Minibinder Replacements Against a Sugar ABC Transporter ATPase

The target is the sugar ABC transporter ATPase from Burkholderiaceae; the sequence shown may be one domain of it.

Target sequence: MKRFLLLLPAALLAACGSAPSSDSAASGSAPMIYVSSARPAHAIANCLDSRLSGTEQSQHNGVTDITVGSRSYFVTLTPSGGGSVVKVVRGTGSEPAEEAMRFAIARCVI

Starting binder sequence: DEEIRYIIILIRYLDEYENEKSDEKMLKIVKKIILEIVKEFLKKNPKSKPLTIIFSILFGGDDKEAQKEIQKILFS

Predicted structure:
């Protein structure tokens, strides 16, 4: 019996270790918010800019990226069917508090 | 449609309160009130996209108890 084959069952590592904990969440962890909105990206971006401090916006290929605070949250607005797909990823900062951020997103996206 | 409007009005009042002085305990209390409103309306209209969007924004990922409650309503 080959002990090396038993090591490969412990290769649950190959399935498990590569996906969840890792950099496979390419820009960090799973998104904090991921929703479809009927509002166009420019309306959402303007709303967030007016309600949140320290926003920086940029655009590439029709996609709007918004950084909130000092890398506290990263918002991506992707045009889709007359509305937008809204993705929010947590960064390393703590301002604003997550609950305050969630209410700001709700206000601007609904 | 009126249900969504009530939730939007509530979020607006919170937003004004937050600009003055945020209190995380108050936010959590209001978040619980919104959850009960969302649950009640989803029982009547489980395919409401606006309500599921509101829930996803406010309770996504971090409130596993709330997610279990909503999933029971949606998948029951």
């Amino acid at each position: 019996m080959k002990r090396f084959l038993l090591l490969l069952p412990a290769a649950l590592l190959a399935a498990c270790g590569s996906a969840p904990s890792s950099d496979s969440a390419a820009s960090g962890s799973a998104p904090m918010i991921y929703v479809s909105s009927a509002r166009p990206a420019h309306a959402i971006a303007n709303c967030l800019d007016s309600r949140l401090s320290g926003t920086e916006q940029s655009q590439h290929n029709g996609v709007t990226d918004i950084t909130v605070g000092s890398r506290s949250y990263f918002v991506t607005l992707t045009p889709s069917g007359g509305g937008s797909v809204v993705k929010v990823v947590r960064g390393t900062g703590s301002e604003p508090a997550e609950e305050a951020m969630r209410f700001a997103i709700a206000r601007c996206v609904i | 449609d009126e249900e969504i409007r009530y939730i939007i009005i509530l979020i607006r009042y919170l937003d004004e309160y937050e600009n003055e002085k945020s209190d995380e305990k108050m936010l959590k209390i209001v978040k619980k009130i919104i959850l009960e409103i969302v649950k009640e309306f989803l029982k009547k209209n489980p395919k409401s996209k606006p309500l599921t969007i509101i829930f996803s924004i406010l309770f996504g990922g971090d409130d596993k108890e709330a997610q279990k409650e909503i999933q029971k309503i949606l998948f029951s």

All the structures here are computed models, and each change in binding is a structure prediction model's judgment of the interface, not a laboratory measurement.

1. The first mutant carries two replacements, Leu14 to Ile in helix 1 and Asp63 to Ala at the start of helix 4. It is more likely to bind than the starting design, by the model, so both changes pass into the parent, the best design so far. Ile14 stays against the target's Phe103, as Leu14 did. Asp63 had no lasting contact, whereas Ala63 rests on the target's Pro31, Ile33 and Tyr34 and forms backbone hydrogen bonds with Pro31 and Met32. A small, uncharged side chain probably suits this largely nonpolar edge better, though the two replacements were not separated.

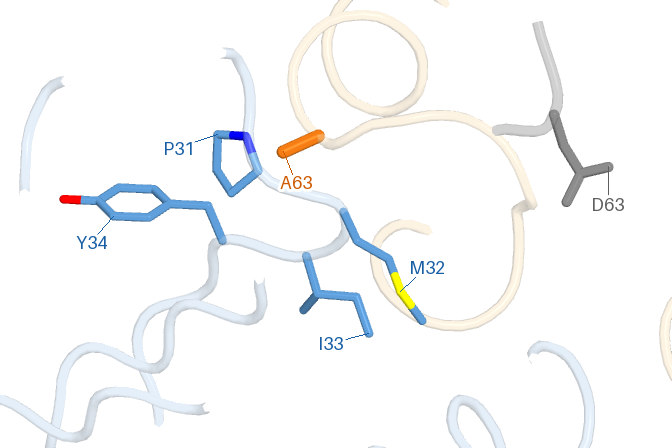
Asp63 to Ala, with the old side chain in gray, the new one in orange and the target's Pro31, Met32, Ile33 and Tyr34 in blue. Here and below, any dashes link polar atoms that lie close in one sampled model; the description keeps to bonds found in a majority of the models.

2. Glu24 to Ala and Lys31 to Glu, both in helix 2, are combined with Ile57 to Glu in helix 3. The modelled interaction gets much weaker, and the parent stays as it was. In the parent, Ile57 fills a pocket formed by the target's Ile33, Val35, Arg102, Ile105 and Ala106, while Lys31 pairs with the target's Glu99. The mutant's placement is too uncertain to read new contacts from. Glu57 would put a charge among mostly nonpolar side chains, and Glu31 would face a like charge; either could contribute, and this mutant cannot say which matters more.

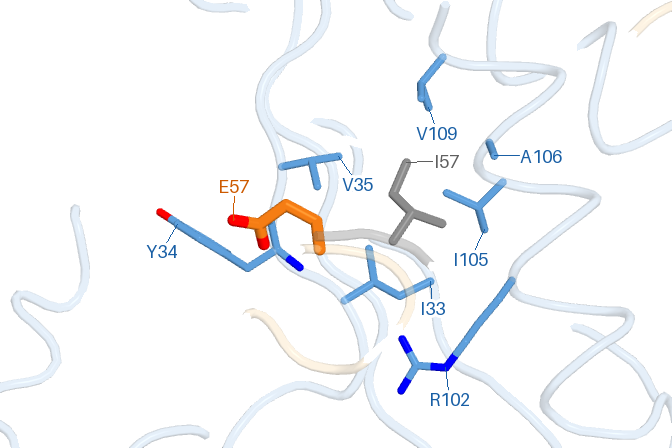
Ile57 to Glu, with the target's Ile33, Tyr34, Val35, Arg102, Ile105, Ala106 and Val109.

3. Ile11 to Thr in helix 1 and Ile53 to Met in helix 3 make up the next mutant. The modelled interface improves, and both replacements join the parent. Ile53 touched only the target's Val35; Met53 reaches Val35, Ser37, Val109 and Ile110. Thr11 gives up Ile11's contacts with the target's Ala106 and Arg107, keeping only a faint one with Ile110. Elsewhere, the binder's Glu18 gains a salt bridge with the target's Arg51. The longer, flexible methionine may account for part of the gain, but Thr11 came with it and its share is unknown.

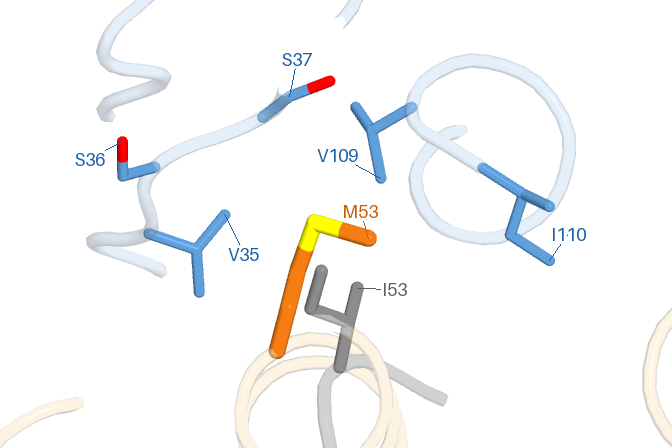
Ile53 to Met, with the target's Val35, Ser36, Ser37, Val109 and Ile110.

4. This mutant has Ile54 to Thr and Ile57 to Phe in helix 3, plus Asp62 to Glu in the loop that follows. It is expected to be a far weaker binder than the parent, which is kept. Ile54 sits on the target's Ile110, Ile57 fills its nonpolar pocket, and Asp62 forms a salt bridge with the target's Arg90. No reliable arrangement emerges for the mutant, so the new contacts are unknown. Phenylalanine is nonpolar like isoleucine but bulkier, so size may be the problem at position 57; the other two replacements could also contribute.

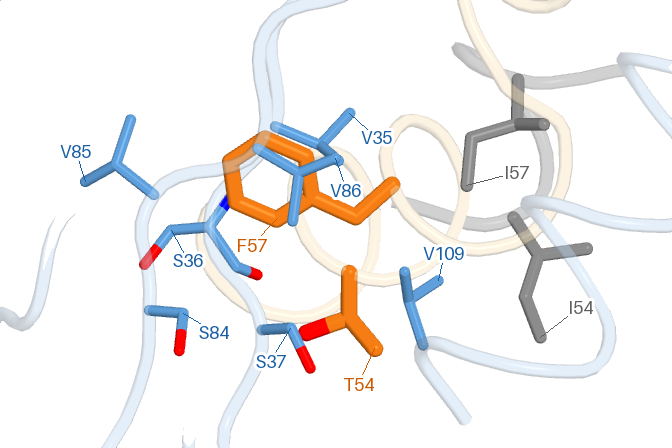
Ile57 to Phe and Ile54 to Thr, laid onto the earlier design's pose, with the target's Val35, Ser36, Ser37, Ser84, Val85, Val86 and Val109.

5. Tyr17 to Arg and Glu18 to Leu, neighbors in helix 1, are joined by Ala63 to Pro in helix 4. By the model, this mutant is less likely to bind, and the parent is unchanged. Tyr17 lay against the target's Phe103, and Arg17 finds no lasting partner. Leu18 takes up Phe103 but forfeits the salt bridge with the target's Arg51. Pro63 still rests on Pro31, Ile33 and Tyr34, without the backbone hydrogen bonds. The loss of an aromatic contact, a charge pair and those hydrogen bonds fits the result, but the shares cannot be divided.

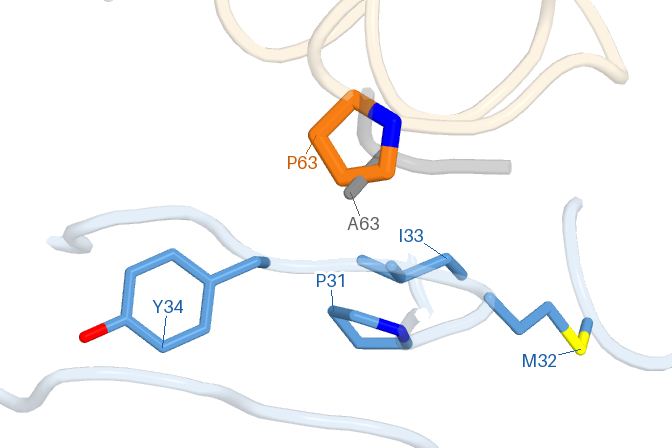
Ala63 to Pro, with the target's Pro31, Met32, Ile33 and Tyr34.

6. Here Tyr17 becomes His and Ala63 becomes Ser. The modelled interface deteriorates badly, and neither replacement is kept. His17 does not hold the target's Phe103 as Tyr17 did, and Ser63 loses all of Ala63's contacts with the target's Pro31 to Tyr34 stretch. The whole binder also moves: the salt bridge from Glu18 to Arg51 and the hydrogen bond from Gly61's backbone to Arg102 both disappear, while Ile14 gains Phe103. Serine is barely larger than alanine but polar, which may count against it at this edge, though the shift in pose blurs the comparison.

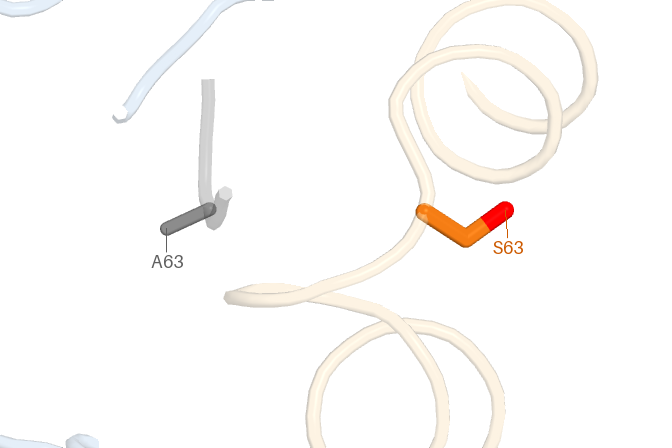
Ala63 to Ser, the old binder laid onto the new pose; no target residue is close enough to be drawn.

7. Asp62 to Ser in the loop is paired with Ala63 to Ser beside it. The mutant is expected to be a weaker binder, and the parent stands. Asp62 had a salt bridge with the target's Arg90 and touched Ala30; Ser62 has no lasting contact. Ser63 again fails to keep the contacts Ala63 makes. New touches from Ile14 to Phe103 and from Tyr17 to Glu99 do not make up the difference. An uncharged serine cannot replace aspartate's attraction to Arg90, a likely part of the loss, with Ser63 perhaps adding to it.

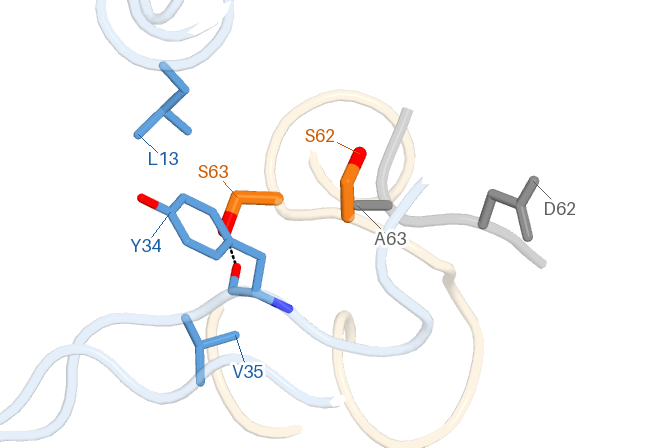
Ala63 to Ser and Asp62 to Ser, the old binder laid onto the new pose, with the target's Leu13, Tyr34 and Val35.

8. Two replacements follow, Ile14 to Leu in helix 1 and Leu58 to Gln in helix 3. The modelled interaction becomes much weaker, so the parent is retained. Ile14 touches the target's Ala106 and Arg107, and Leu58 covers Arg102 and Phe103. The model settles on no dependable position for the mutant. Since the starting design carried Leu14, although in different surroundings, the likelier suspect is Gln58, which sets a polar side chain against Phe103. That remains an inference, as the two changes were made together.

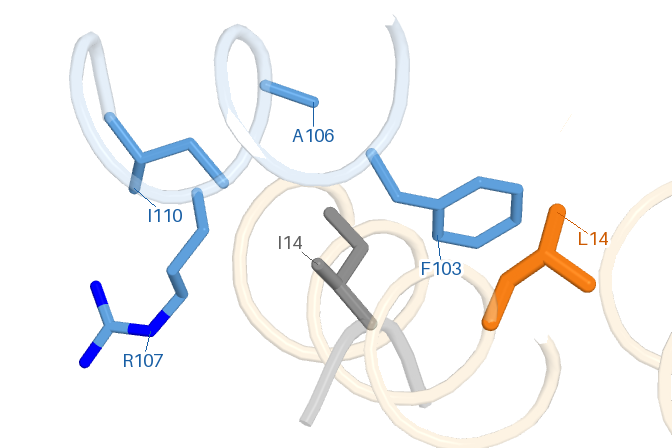
Ile14 to Leu, laid onto the earlier design's pose, with the target's Phe103, Ala106, Arg107 and Ile110.

9. Asp15 to Ala in helix 1 comes together with Met53 to Arg in helix 3. Binding is predicted to be far less likely, and the parent remains in place. Asp15 makes a salt bridge with the target's Arg107, which alanine cannot. Met53 spreads over Val35, Ser37, Val109 and Ile110, a mostly nonpolar surface where arginine's charge would probably be poorly matched. The mutant's pose is too doubtful to show what replaced those contacts, or which change did more harm.

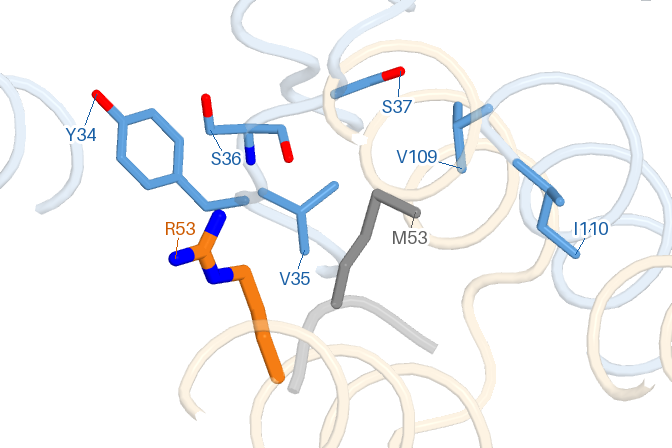
Met53 to Arg, laid onto the earlier design's pose, with the target's Tyr34, Val35, Ser36, Ser37, Val109 and Ile110.

10. Leu58 to Thr in helix 3 and Gly61 to Glu in the loop form the next mutant. It is a far weaker binder by the model's estimate, and the parent carries on. Leu58 covers the target's Arg102 and Phe103, while Gly61's backbone hydrogen-bonds to Arg102. The mutant has no trustworthy pose. Threonine is smaller and more polar than leucine, so it would probably cover Phe103 less well; Glu61 may add trouble of its own.

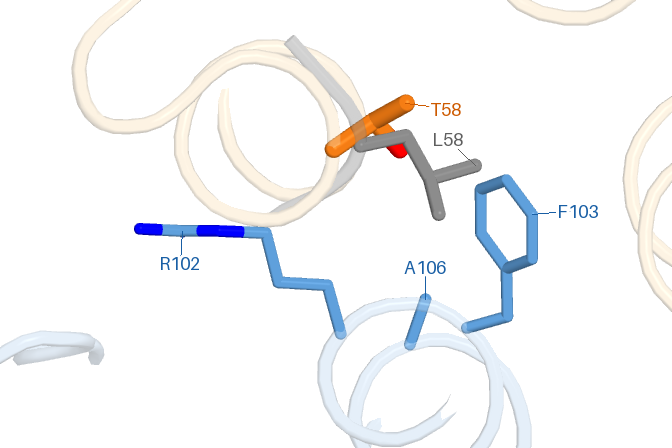
Leu58 to Thr, with the target's Arg102, Phe103 and Ala106.

11. Three positions change at once: Ile14 to Asn in helix 1, Gly60 to Tyr in the loop and Ala63 to Arg in helix 4. The modelled interface is much worse, and all three are dropped. Asn14 touches the target's Phe103 instead of Ala106 and Arg107. Tyr60 makes only passing contact with Met32 and Arg102, and Arg63 retains just a trace of contact with Tyr34. The binder shifts, losing Glu18's salt bridge with Arg51 and Gly61's hydrogen bond to Arg102. Arginine's bulk and charge probably suit the space held by Ala63 poorly, but the trio cannot be untangled.

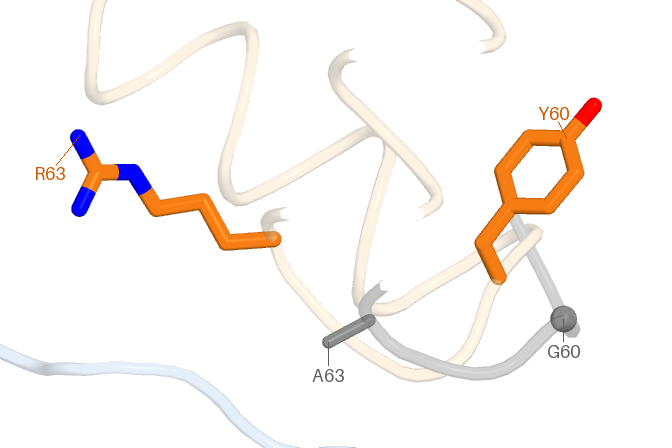
Ala63 to Arg and Gly60 to Tyr, the old binder laid onto the new pose; no target residue is close enough to be drawn.

12. A single replacement, Leu74 to Ile near the end of helix 4, makes this mutant. The modelled interaction gets stronger, and Ile74 enters the parent. Neither side chain has a lasting contact with the target. The one listed difference, the binder's Glu24 coming near the target's like-charged Glu99, would not be expected to help. The contacts therefore leave the improvement unexplained.

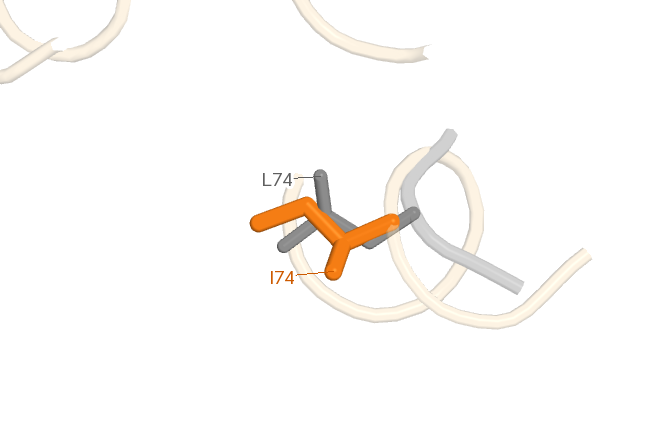
Leu74 to Ile; no target residue is close enough to be drawn.

13. Glu18 to Ala in helix 1 is also tested alone. The model sees essentially no change in binding, and the parent keeps Glu18. Glu18 has a salt bridge with the target's Arg51 and touches Phe103 and Ala104. Ala18 loses the charge pair but still touches Arg51 and Phe103, adds Arg107, and hydrogen-bonds to Arg51 through its backbone. Nearby, Asp15's backbone also bonds to Arg51, and Glu20 bonds to the target's Ser53. These new contacts may offset the lost salt bridge.

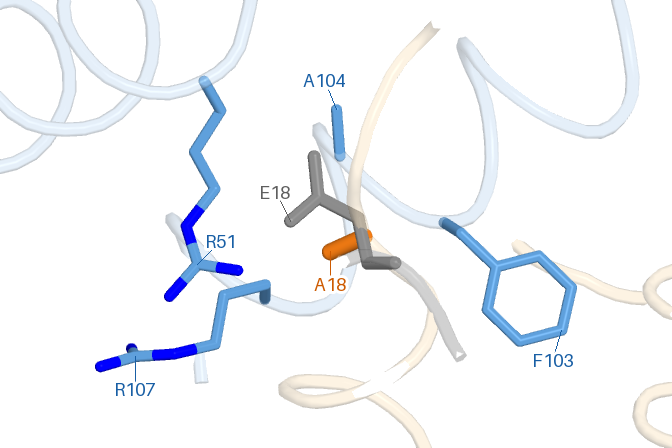
Glu18 to Ala, the old binder laid onto the new pose, with the target's Arg51, Phe103, Ala104 and Arg107.

14. Helix 1 now takes Asp15 to Arg and Glu18 to Tyr. The mutant is less likely to bind, by the model, and the parent is not altered. Asp15 had salt bridges with the target's Arg51 and Arg107. Arg15 stays beside Arg107, with a hydrogen bond from its backbone, but the attraction between opposite charges has become repulsion between like ones. That reversal is a plausible cause. Tyr18 only grazes Phe103, and Ile14 loses Ala106 and Arg107, so Arg15 may not act alone.

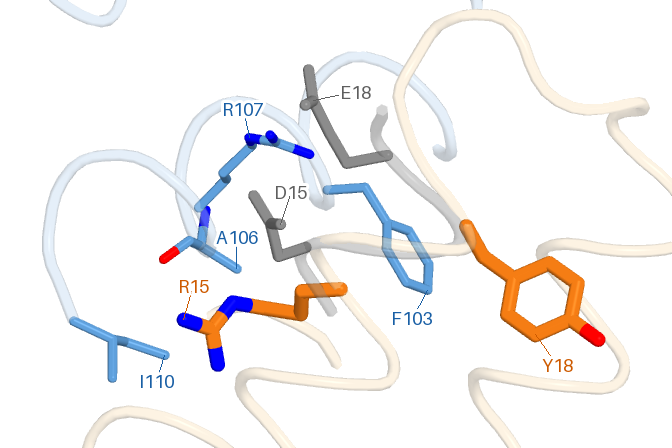
Asp15 to Arg and Glu18 to Tyr, the old binder laid onto the new pose, with the target's Phe103, Ala106, Arg107 and Ile110.

15. Thr11 to Ala in helix 1 is combined with Ile57 to Glu in helix 3. Predicted binding falls sharply, and the parent is kept. Thr11 had only a slight contact with the target's Ile110, so little was at stake there. Ile57 again sits against Ile33, Val35, Arg102, Ile105 and Ala106, with its backbone hydrogen-bonded to Arg102. No firm pose is found for the mutant. A charged side chain in this mainly nonpolar pocket is the likelier cause, although Ala11 was not tested by itself.

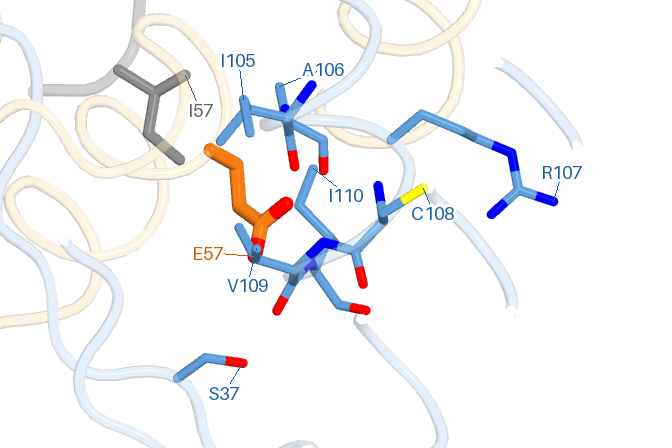
Ile57 to Glu, laid onto the earlier design's pose, with the target's Ser37, Ile105, Ala106, Arg107, Cys108, Val109 and Ile110.

16. Ile7 to Leu in helix 1 joins Val30 to Ile and Glu36 to Ser in helix 2. The mutant is expected to be a stronger binder, and all three replacements are carried forward. None of the new side chains has a lasting contact with the target; Val30 had touched Phe103, and Ile7 had only brushed Ile110. Around them, Thr11 gains Arg107 and Ile14 gains Phe103, while Ile14 loses Ala106. The contacts do not clearly explain the gain, nor show which replacement matters.

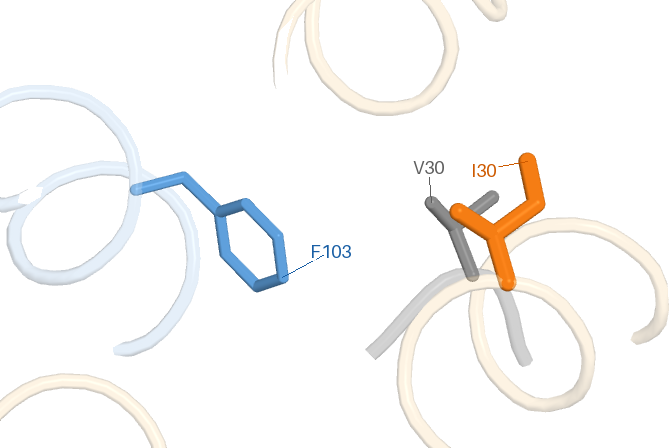
Val30 to Ile, with the target's Phe103.

17. Lys31 to Ala in helix 2, Ser56 to Gln in helix 3 and Asp62 to Ser in the loop are made together. The modelled interface deteriorates severely, and the parent stays put. Ala31 still touches the target's Phe103 but loses the salt bridge with Glu99, and Ser62 loses the one with Arg90. Gln56 does gain contacts, touching Tyr34 and Val35 and hydrogen-bonding through its side chain to Tyr34's backbone. Losing two charge pairs probably outweighs that gain, though Gln56 itself cannot be cleared.

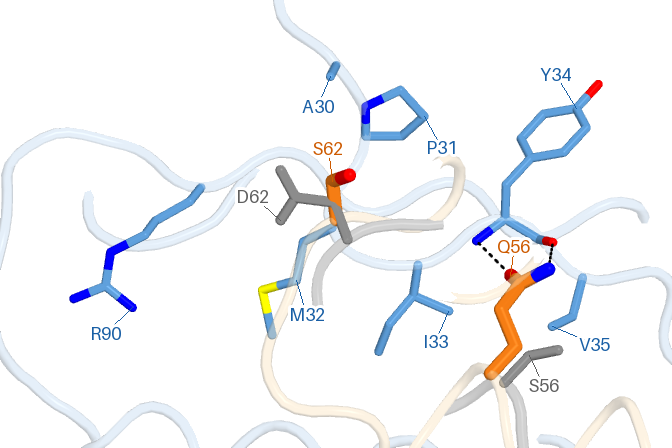
Ser56 to Gln and Asp62 to Ser, with the target's Ala30, Pro31, Met32, Ile33, Tyr34, Val35 and Arg90.

18. Lys31 to Ala returns, this time with Leu58 to Ile in helix 3. The model rates the mutant a far weaker binder, and the parent is unchanged. Ala31 again keeps Phe103 without the Glu99 salt bridge. Leu58 covers the target's Arg102, Phe103 and Ala106, whereas Ile58 retains only Phe103. Leucine and isoleucine are equally greasy, so the difference in shape may matter here, alongside the lost charge pair.

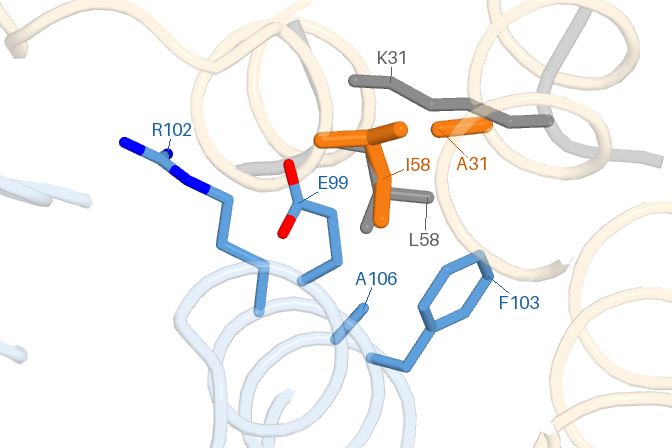
Leu58 to Ile and Lys31 to Ala, with the target's Glu99, Arg102, Phe103 and Ala106.

19. Glu18 to Ala, Ile54 to Leu and Asp62 to Ser are spread over helix 1, helix 3 and the loop. The modelled interaction weakens greatly, and none of the three is adopted. Leu54 stays on the target's Ile110, as Ile54 did. Ala18 gives up the salt bridge with Arg51, and Ser62 the one with Arg90. The binder shifts, and Tyr17 loses Phe103. Since Ala18 alone made little difference in an earlier parent, the loss of Asp62's charge is a stronger suspect, but Leu54 is not ruled out.

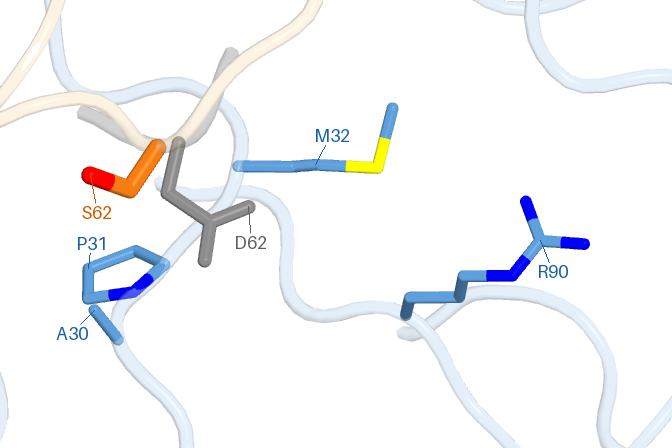
Asp62 to Ser, with the target's Ala30, Pro31, Met32 and Arg90.

The best design overall is the parent left standing after mutant 19, predicted to bind far better than the starting design. It differs from the start by Ile7 to Leu, Ile11 to Thr, Leu14 to Ile, Val30 to Ile, Glu36 to Ser, Ile53 to Met, Asp63 to Ala and Leu74 to Ile.

Final binder sequence: DEEIRYLIILTRYIDEYENEKSDEKMLKIIKKIILSIVKEFLKKNPKSKPLTMIFSILFGGDAKEAQKEIQKIIFS

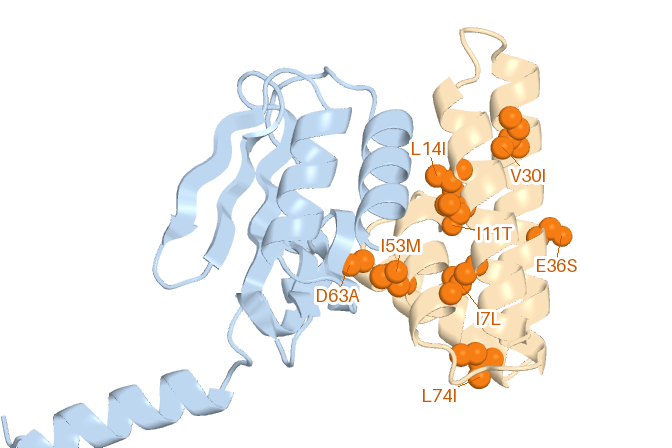
The whole final complex, with the target in pale blue, the binder in pale orange and the side chains that differ from the start as orange spheres.

What this target wants from a binder, as far as the predictions go, is a nonpolar core framed by well-placed charges. Helix 3 supplies much of the core. The predictions favor isoleucine at 57, where glutamate and the bulkier phenylalanine appear only in much weaker mutants, and leucine at 58, where glutamine, threonine and even isoleucine do too. They favor the long, uncharged methionine at 53 over arginine, and isoleucine at 54, though the evidence there is thinner. In helix 1, Tyr17 is favored for its contact with the target's Phe103.

Around this core, the model favors Asp15 facing Arg107, Lys31 facing Glu99 and Asp62 facing Arg90. Mutants that remove or reverse these charges all fare worse, always with other changes present. Even glutamate, with the same charge as aspartate, appears at 62 only in a much weaker mutant. Glu18 looks less critical, since alanine alone is about as good. At 63 the predictions favor small, nonpolar alanine; aspartate, serine, proline and arginine all belong to weaker designs.

The things to avoid are charged or polar side chains in the helix 3 core, and lost or reversed charge pairs at its rim. Most of these lessons come from combined replacements, so they are leads to test one at a time. The gains that came with changes at 7, 30, 36 and 74 are a reminder that contacts alone do not explain every prediction.